# Editing a minibinder against an MPN domain-containing protein

The target was an MPN domain-containing protein from Sphingomonadales.

Target sequence: MNAAALRSASDEQPDTGLLARLYSAHGLGAQSRPRAERLMQRLGSIGAALSSPESRLRHLGASHAEIEVLQLVGSAVSLALKRPLEERPLLSNLSSVIDYLHAEMAHRQTEAFRVLFLNGRLRLLHDEIMGIGSIASVEVHPRAILARALEVNARHILLVHNHPSGDPAPTREDIQITARIQDAARPLDIGVLDHIVVARSGHASLRSQGLM

Starting binder sequence: MEVEVNFKGYTVLSAELEKQLTSDALIIKFRVRDEKGNEENKFGFVIKEDPEEFAKKLKEQLPGKKIEL

Predicted complex (target, then binder):
Amino acid sequence: MNAAALRSASDEQPDTGLLARLYSAHGLGAQSRPRAERLMQRLGSIGAALSSPESRLRHLGASHAEIEVLQLVGSAVSLALKRPLEERPLLSNLSSVIDYLHAEMAHRQTEAFRVLFLNGRLRLLHDEIMGIGSIASVEVHPRAILARALEVNARHILLVHNHPSGDPAPTREDIQITARIQDAARPLDIGVLDHIVVARSGHASLRSQGLM
Amino acid sequence: MEVEVNFKGYTVLSAELEKQLTSDALIIKFRVRDEKGNEENKFGFVIKEDPEEFAKKLKEQLPGKKIEL
């Protein structure tokens, strides 16, 4: 038995092994492991790969077949994480919501402002991106968010956005837009549960930090 | 009203009403301690149907803890 081969197998990241198996199951054959290793060297985790946009994957040299596998698996993961949010109310904490949001947004290369619309029992009704670009952009409008909440009969909303920098620390602009949305929501009896900032290194809650 | 207090990796030390979020929902502030002994606040959201029954259920899940609702 080759000692070098044993060290290599024991040093393998679980993400690389899983991705290679997914590629193999999709028919990439002998290229399955070399391609999985190359992509993991560039992205660092299967989570990053599954949530990366097609244009980034293509830029990193991923083939059509690789992109197809990653997008399909990513969609399956998203559905599996989202379903419980629709079926059960959020009760004491947001941990399952955080898992979903991390899968959806932690590895995005551009900022997106996302709103989760919840009914009076705190069950997920709708999940929509309502702004693209920096929070300082004029495209994040409290009026549009609350109009949508009324249209879908949401009683509560969860504000979410990502920091492509990898640092989830809230900015002054994040705090300011949150306050504006809360002020607009209060007379409508619509509750803003929290504002979650998602990044590769983790997440931050404005409520937990006393910023809302 | 369902009350389930489970912050994975934390021990709950106390719970108190932070504020009323909507006519139907409350924000509860929990004081928690991690495995290293560090303390912090965490927040829960609960549907307000009967504050006394909610407090009773919370005391059942957190025996001997300070509950202020």

All structures and binding effects described here were computed rather than measured.

Step 1. Introducing Ile47 to Pro into the binder greatly improved predicted binding. Both residues, on the binder's third strand, rested against the target's Arg121 and Leu122, so the contacts alone did not explain the gain. Proline restricts the backbone and may have held the strand in a shape that suited this patch. The variant became the parent sequence.

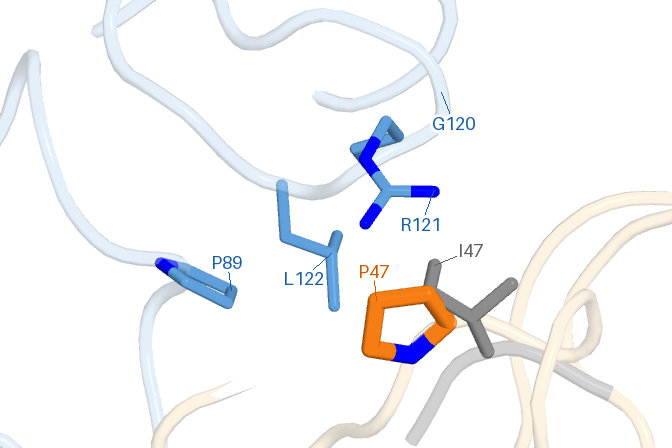
Ile47 to Pro, with the old side chain in gray, the new one in orange, and target residues including Arg121 and Leu122 in blue. Dashes in these pictures mark polar contacts in a single prediction; the text follows the consensus of the predictions, so the two can differ.

Step 2. Ile27 to Leu was predicted to be strongly detrimental relative to the parent sequence. On the second strand, isoleucine had only grazed the target's Arg207, whereas leucine packed against it. More contact was no advantage here, perhaps because isoleucine, which branches close to the backbone, is better suited to a strand. Ile27 stayed.

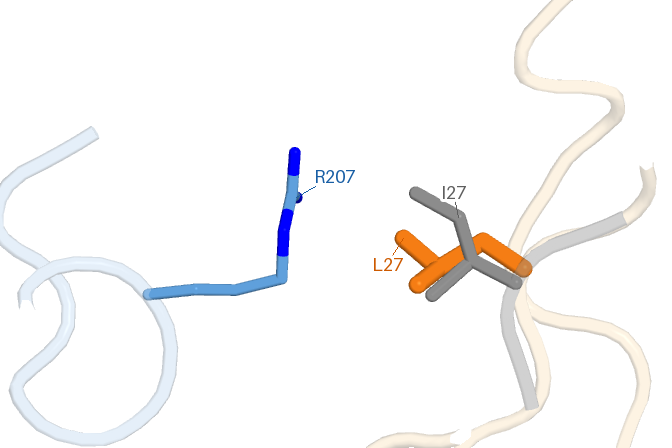
Ile27 to Leu, beside the target's Arg207.

Step 3. For Glu4 to Gly, the predicted change in binding was a decrease. In the parent sequence, this loop glutamate formed a salt bridge with the target's Arg88, while glycine only brushed Leu91, Ser92 and Asn93 on the target. Losing the charge pair and loosening the loop could both have contributed, and the edit was dropped.

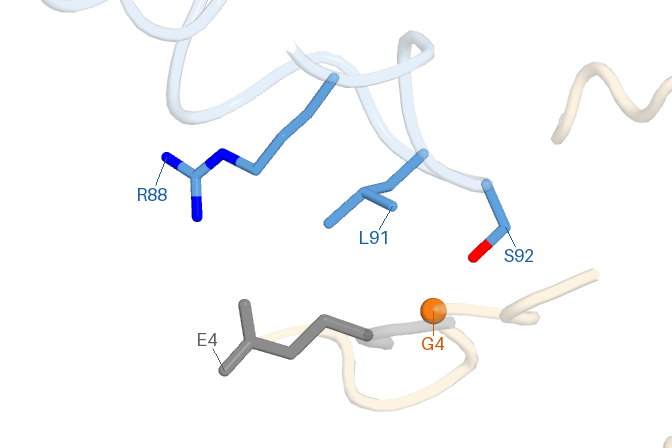
Glu4 to Gly, with the target's Arg88, Leu91 and Ser92.

Step 4. The variant carrying Asn6 to Gly and Leu21 to Ser showed reduced predicted binding. Loop position 6 had little contact either way. On the first strand, Leu21 had lain against the target's Gly191 and Leu193, a patch that the small, polar serine scarcely reached. Lost hydrophobic packing was a plausible cause, even though the binder's Thr22 gained contact with the target's Ile190, but the edits were not tested separately. Neither was kept.

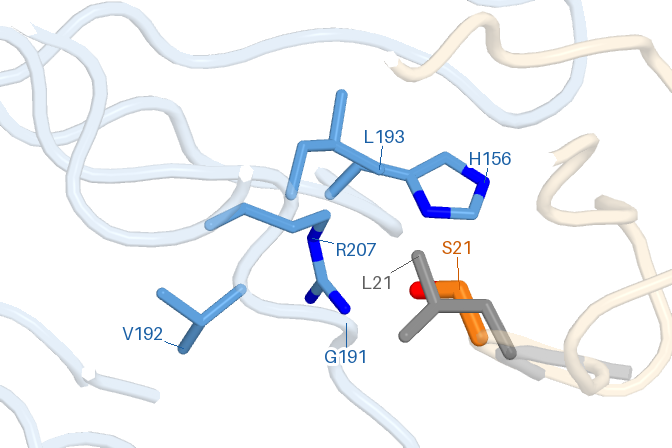
Leu21 to Ser, with target residues including His156, Gly191 and Leu193.

Step 5. Placing Phe43 to Trp in the parent sequence severely impaired modelled binding. Both rings reached from the third strand to the target's Arg207 and Ser208, so no lost partner accounted for the result. The larger indole may have fitted poorly in a space that suited a phenyl ring. Phe43 was retained.

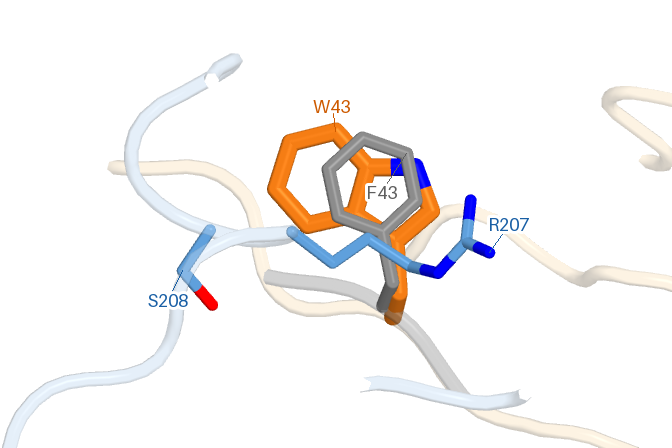
Phe43 to Trp, beside the target's Arg207 and Ser208.

Step 6. Phe7 to Tyr was expected to be very harmful to binding. The loop phenylalanine had sat against the target's Ser92 and Asn93, but the variant could not be placed on the target with confidence. Tyrosine adds only a hydroxyl, which may have lacked room or a hydrogen-bond partner, though there was no reliable structure to check. The edit was discarded.

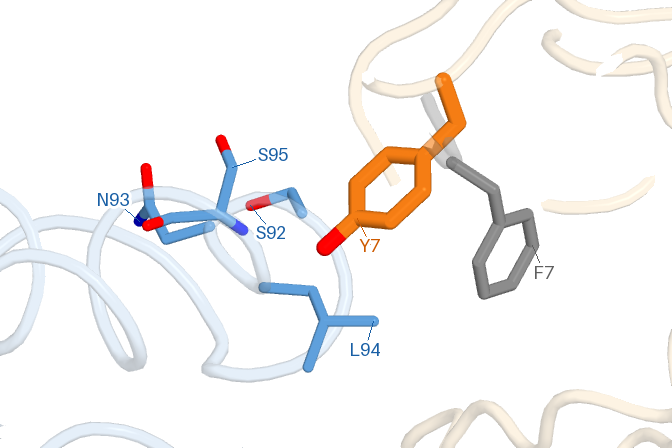
Phe7 to Tyr, with the target's Ser92, Asn93, Leu94 and Ser95.

Step 7. With Glu2 to Leu and Asn41 to Gly, computed binding fell sharply. In the parent sequence, the loop residue Glu2 paired with the target's Arg88, and Asn41 on the third strand lightly touched the target's Ser208. No dependable binding arrangement emerged for the variant. Removing the charge or weakening the strand with a flexible glycine might have been responsible, and both edits were left behind.

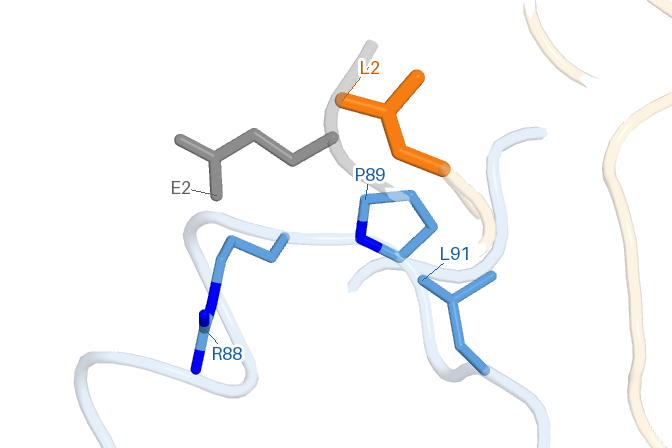
Glu2 to Leu, overlaid on the parent's pose, with the target's Arg88, Pro89 and Leu91.

Step 8. The variant combining Glu2 to Trp and Glu4 to Val showed weaker predicted binding. Both loop glutamates had formed salt bridges with the target's Arg88. Tryptophan merely skimmed the target's Ser92, and valine made no lasting contact. This suggested that hydrophobic side chains were a poor substitute for negative charge near the arginine, and the parent sequence stood.

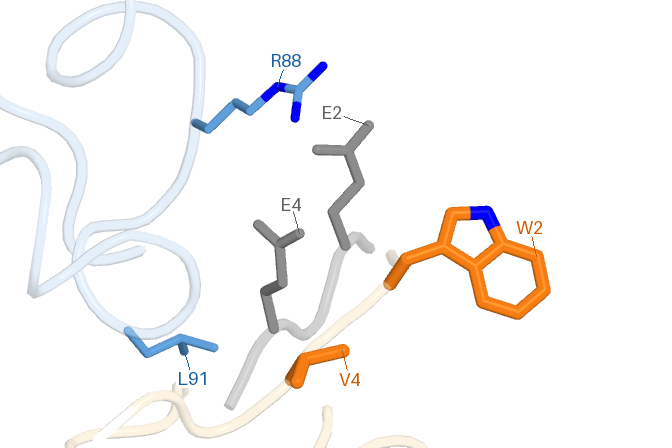
Glu2 to Trp and Glu4 to Val, with the target's Arg88 and Leu91.

Step 9. Introduced together, Glu2 to His and Glu49 to Asp had essentially no effect on predicted binding. Histidine packed against the target's Arg88 in place of the salt bridge, while aspartate, in the binder's helix, preserved the bridge to the target's Arg121. The binder's Phe54 also gained contact with the target's Ser92. The charge at position 2 seemed dispensable here, unless opposing effects had cancelled. The pair was not adopted.

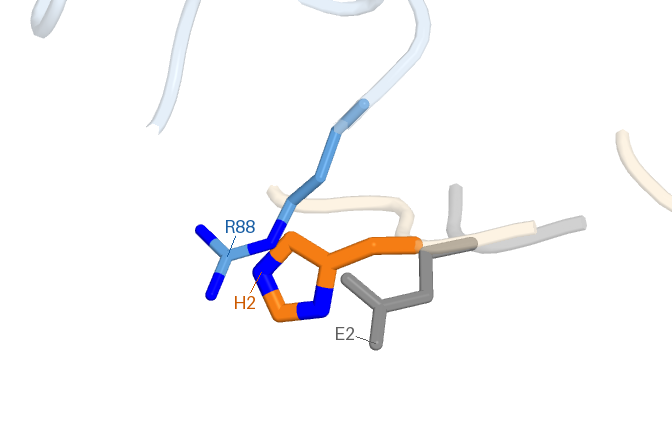
Glu2 to His, beside the target's Arg88.

Step 10. Pro47 to Gln was predicted to be detrimental compared with the parent sequence. Glutamine still lay against the target's Arg121 but lost proline's contact with the neighboring Leu122, while the binder's Val5 gained a backbone hydrogen bond to the target's Ser92. Alongside the isoleucine comparison, this suggested that the site favored a compact, rigid, nonpolar residue. Pro47 remained.

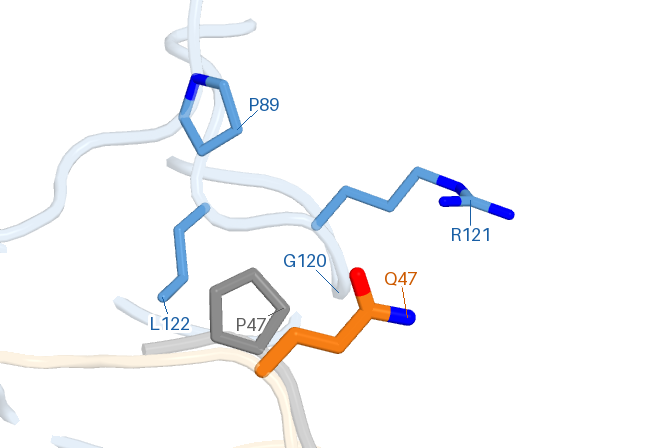
Pro47 to Gln, with the target's Pro89, Gly120, Arg121 and Leu122.

Step 11. For Ser23 to Tyr with Phe30 to His, the computed effect was a drop in binding. The loop serine had hydrogen-bonded to the target's Arg155 and Asp189, which the bulky tyrosine hardly touched, and the binder's Thr22 also lost its packing against that aspartate. On the second strand, histidine failed to maintain Phe30's contact with the target's Ser92. Either site could have driven the decline, and neither edit went forward.

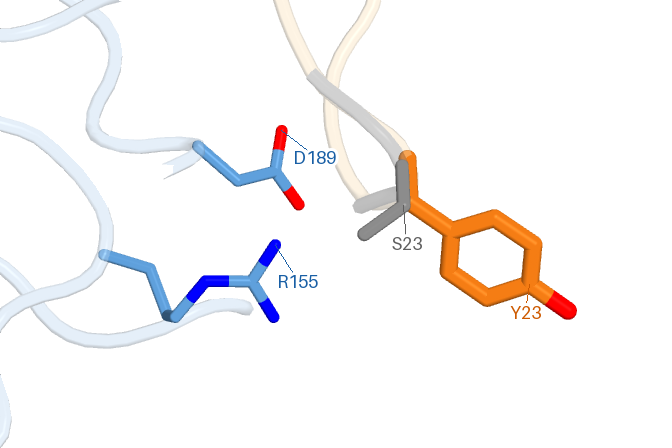
Ser23 to Tyr, beside the target's Arg155 and Asp189.

Step 12. The variant with Asn6 to Thr and Phe43 to Trp showed greatly reduced binding in the predictions. Asn6 had been in marginal contact with the target's Ser92 and Asn93, and Phe43 had rested on the target's Arg207 and Ser208, but the variant's placement was uncertain. Tryptophan alone had been very costly in step 5 and may have sufficed again, leaving threonine's effect unknown. Both were set aside.

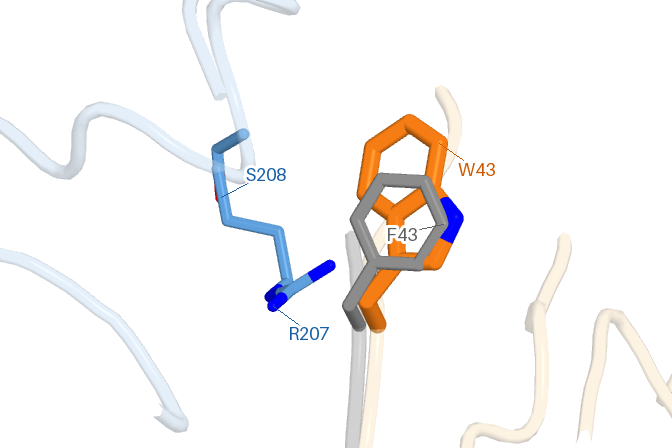
Phe43 to Trp, with the target's Arg207 and Ser208.

Step 13. Making Phe7 to Ala and Leu21 to Ala together severely impaired predicted binding. The edits cut back one side chain that had met the target's Ser92 and Asn93 and another that had covered its Gly191 and Leu193. No trustworthy model of the complex resulted. Alanine was probably too short to replace that packing, although the share of each edit was unresolved. The parent sequence was unchanged.

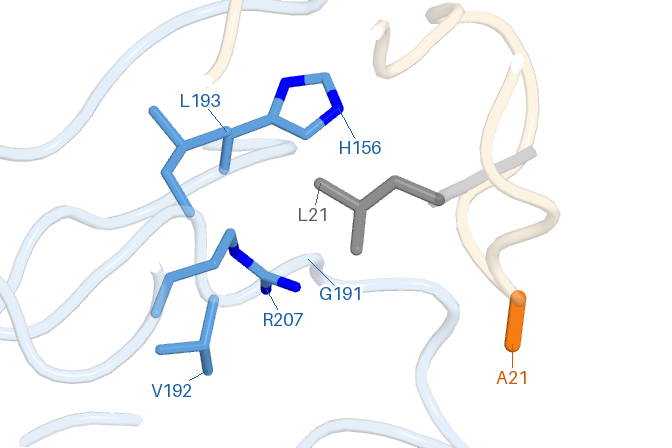
Leu21 to Ala, overlaid on the parent's pose, with target residues including His156, Gly191 and Leu193.

Step 14. Glu2 to Gln with Phe7 to Leu was expected to be strongly unfavorable for binding. Glutamine lost the salt bridge to the target's Arg88 and found no stable partner. Leucine kept contact with the target's Asn93 but gave up Ser92. Since position 2 had tolerated histidine in step 9, the missing phenyl ring was the likelier cause, though this step did not isolate it. Neither edit was retained.

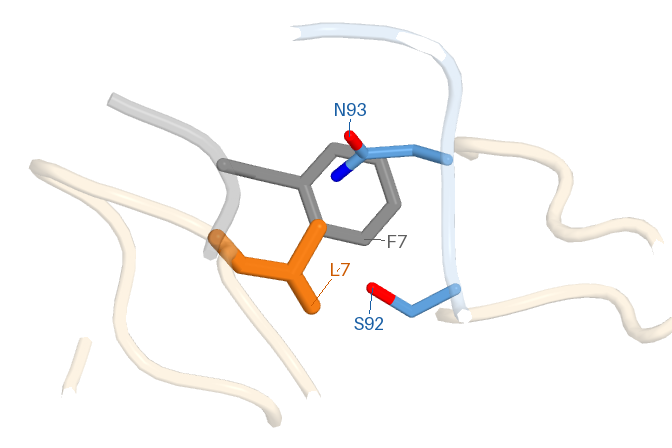
Phe7 to Leu, beside the target's Ser92 and Asn93.

Step 15. For Val3 to Leu, predicted binding stayed about the same. Valine in this loop had just reached the target's Leu91, and the longer leucine made similarly faint contact with Leu91 and Ser92. The position appeared too peripheral for an extra carbon to matter, and Val3 was left in place.

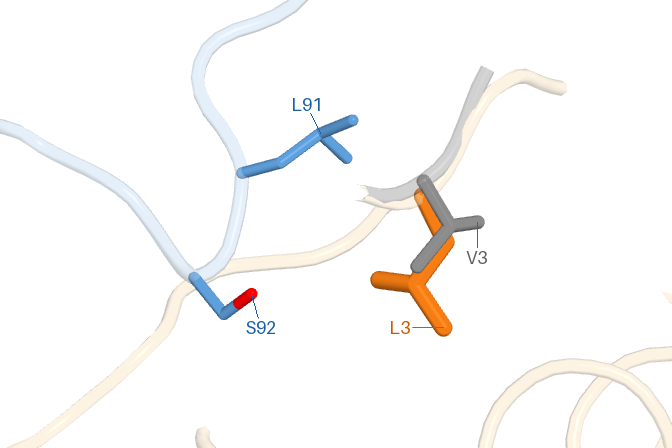
Val3 to Leu, with the target's Leu91 and Ser92.

Step 16. The variant carrying Asn6 to Asp and Pro51 to Leu showed improved predicted binding. Direct contacts explained little: Asn6 had grazed the target's Ser92 and Asn93, aspartate grazed only the latter, and helix position 51 had no persistent contact before or after. Elsewhere, the binder's Leu21 and Phe54 gained packing against the target's His156 and Ser92, respectively. Leucine may have suited the helix, or the added negative charge this arginine-rich surface. Both edits entered the parent sequence.

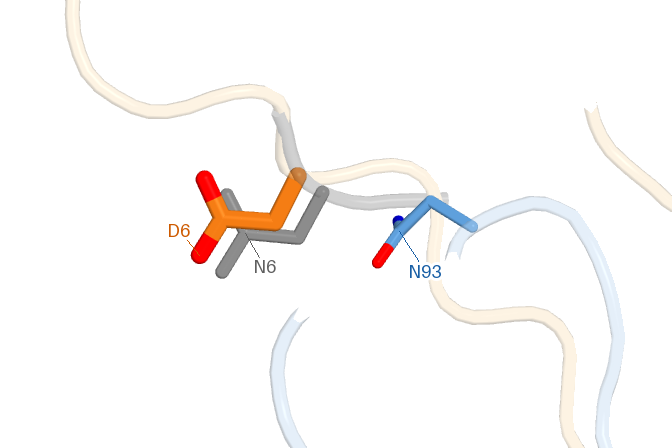
Asn6 to Asp, beside the target's Asn93.

Step 17. Adding Ile27 to Leu and Phe45 to Met to the new parent sequence greatly impaired modelled binding. Leu27 again pressed against the target's Arg207. On the third strand, methionine kept Phe45's contact with the target's Leu193 but exchanged Leu94 and Arg207 for Leu122. The binder's Phe7 picked up the target's Leu94, yet Glu4 lost its backbone hydrogen bond to the target's Ser92. The target's His156 also lost packing from the binder's Leu21 and a hydrogen bond from Thr22. The binder may have shifted, but Leu27 alone had been very unfavorable in step 2, so methionine's part was unclear. Both edits were rejected.

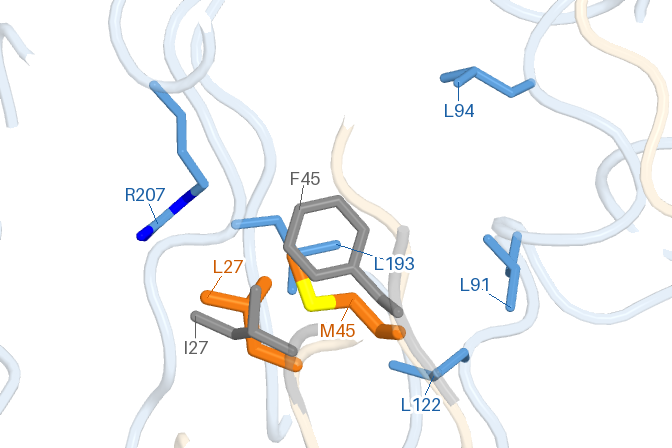
Ile27 to Leu and Phe45 to Met, with target residues including Leu94, Leu122, Leu193 and Arg207.

The best design was the one from step 16, carrying Asn6 to Asp, Ile47 to Pro and Pro51 to Leu. It was predicted to bind far better than the starting binder, and its interface was modelled with confidence.

Final binder sequence: MEVEVDFKGYTVLSAELEKQLTSDALIIKFRVRDEKGNEENKFGFVPKEDLEEFAKKLKEQLPGKKIEL

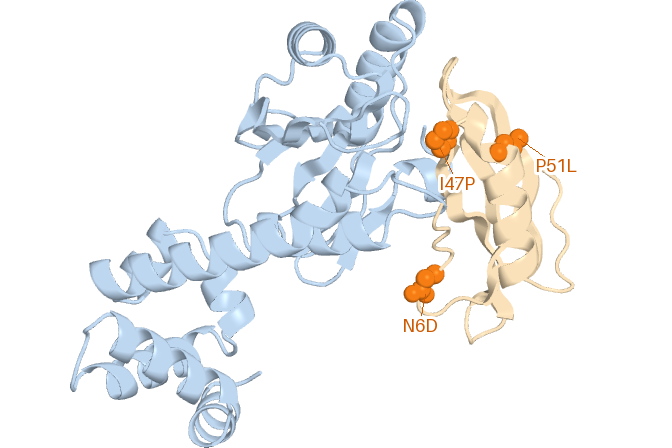
The final complex, with the target in pale blue, the binder in pale orange, and side chains that differ from the start as orange spheres.

Against this target, the predictions favored nonpolar side chains of particular shapes. The clearest single gain came from proline at binder position 47, against the target's Arg121 and Leu122. Phenylalanine was preferred at position 7, by the target's Asn93, and at position 43, by its Arg207 and Ser208. The binder's Leu21 and Phe45 both covered the target's Leu193 and appeared worth keeping, although they were changed only alongside other edits. Asp6 and Leu51 were likewise supported only as a pair.

Around that packing, the favored design offered small hydrogen-bonding residues and negative charge. The binder's Thr22 bonded to the target's His156, and Ser23 to the target's Arg155 and Asp189. Binder carboxylates met target arginines: Glu2 with Arg88, Asp24 with Arg155, and Glu49 and Asp50 with Arg121. Several of these were never edited, and positions 2, 3 and 49 showed some tolerance. The predictions argued against glycine at position 4, shrinking the main packing residues, and assuming that a similar side chain would be safe: tyrosine at 7, leucine at 27 and tryptophan at 43 each carried a large predicted cost on its own.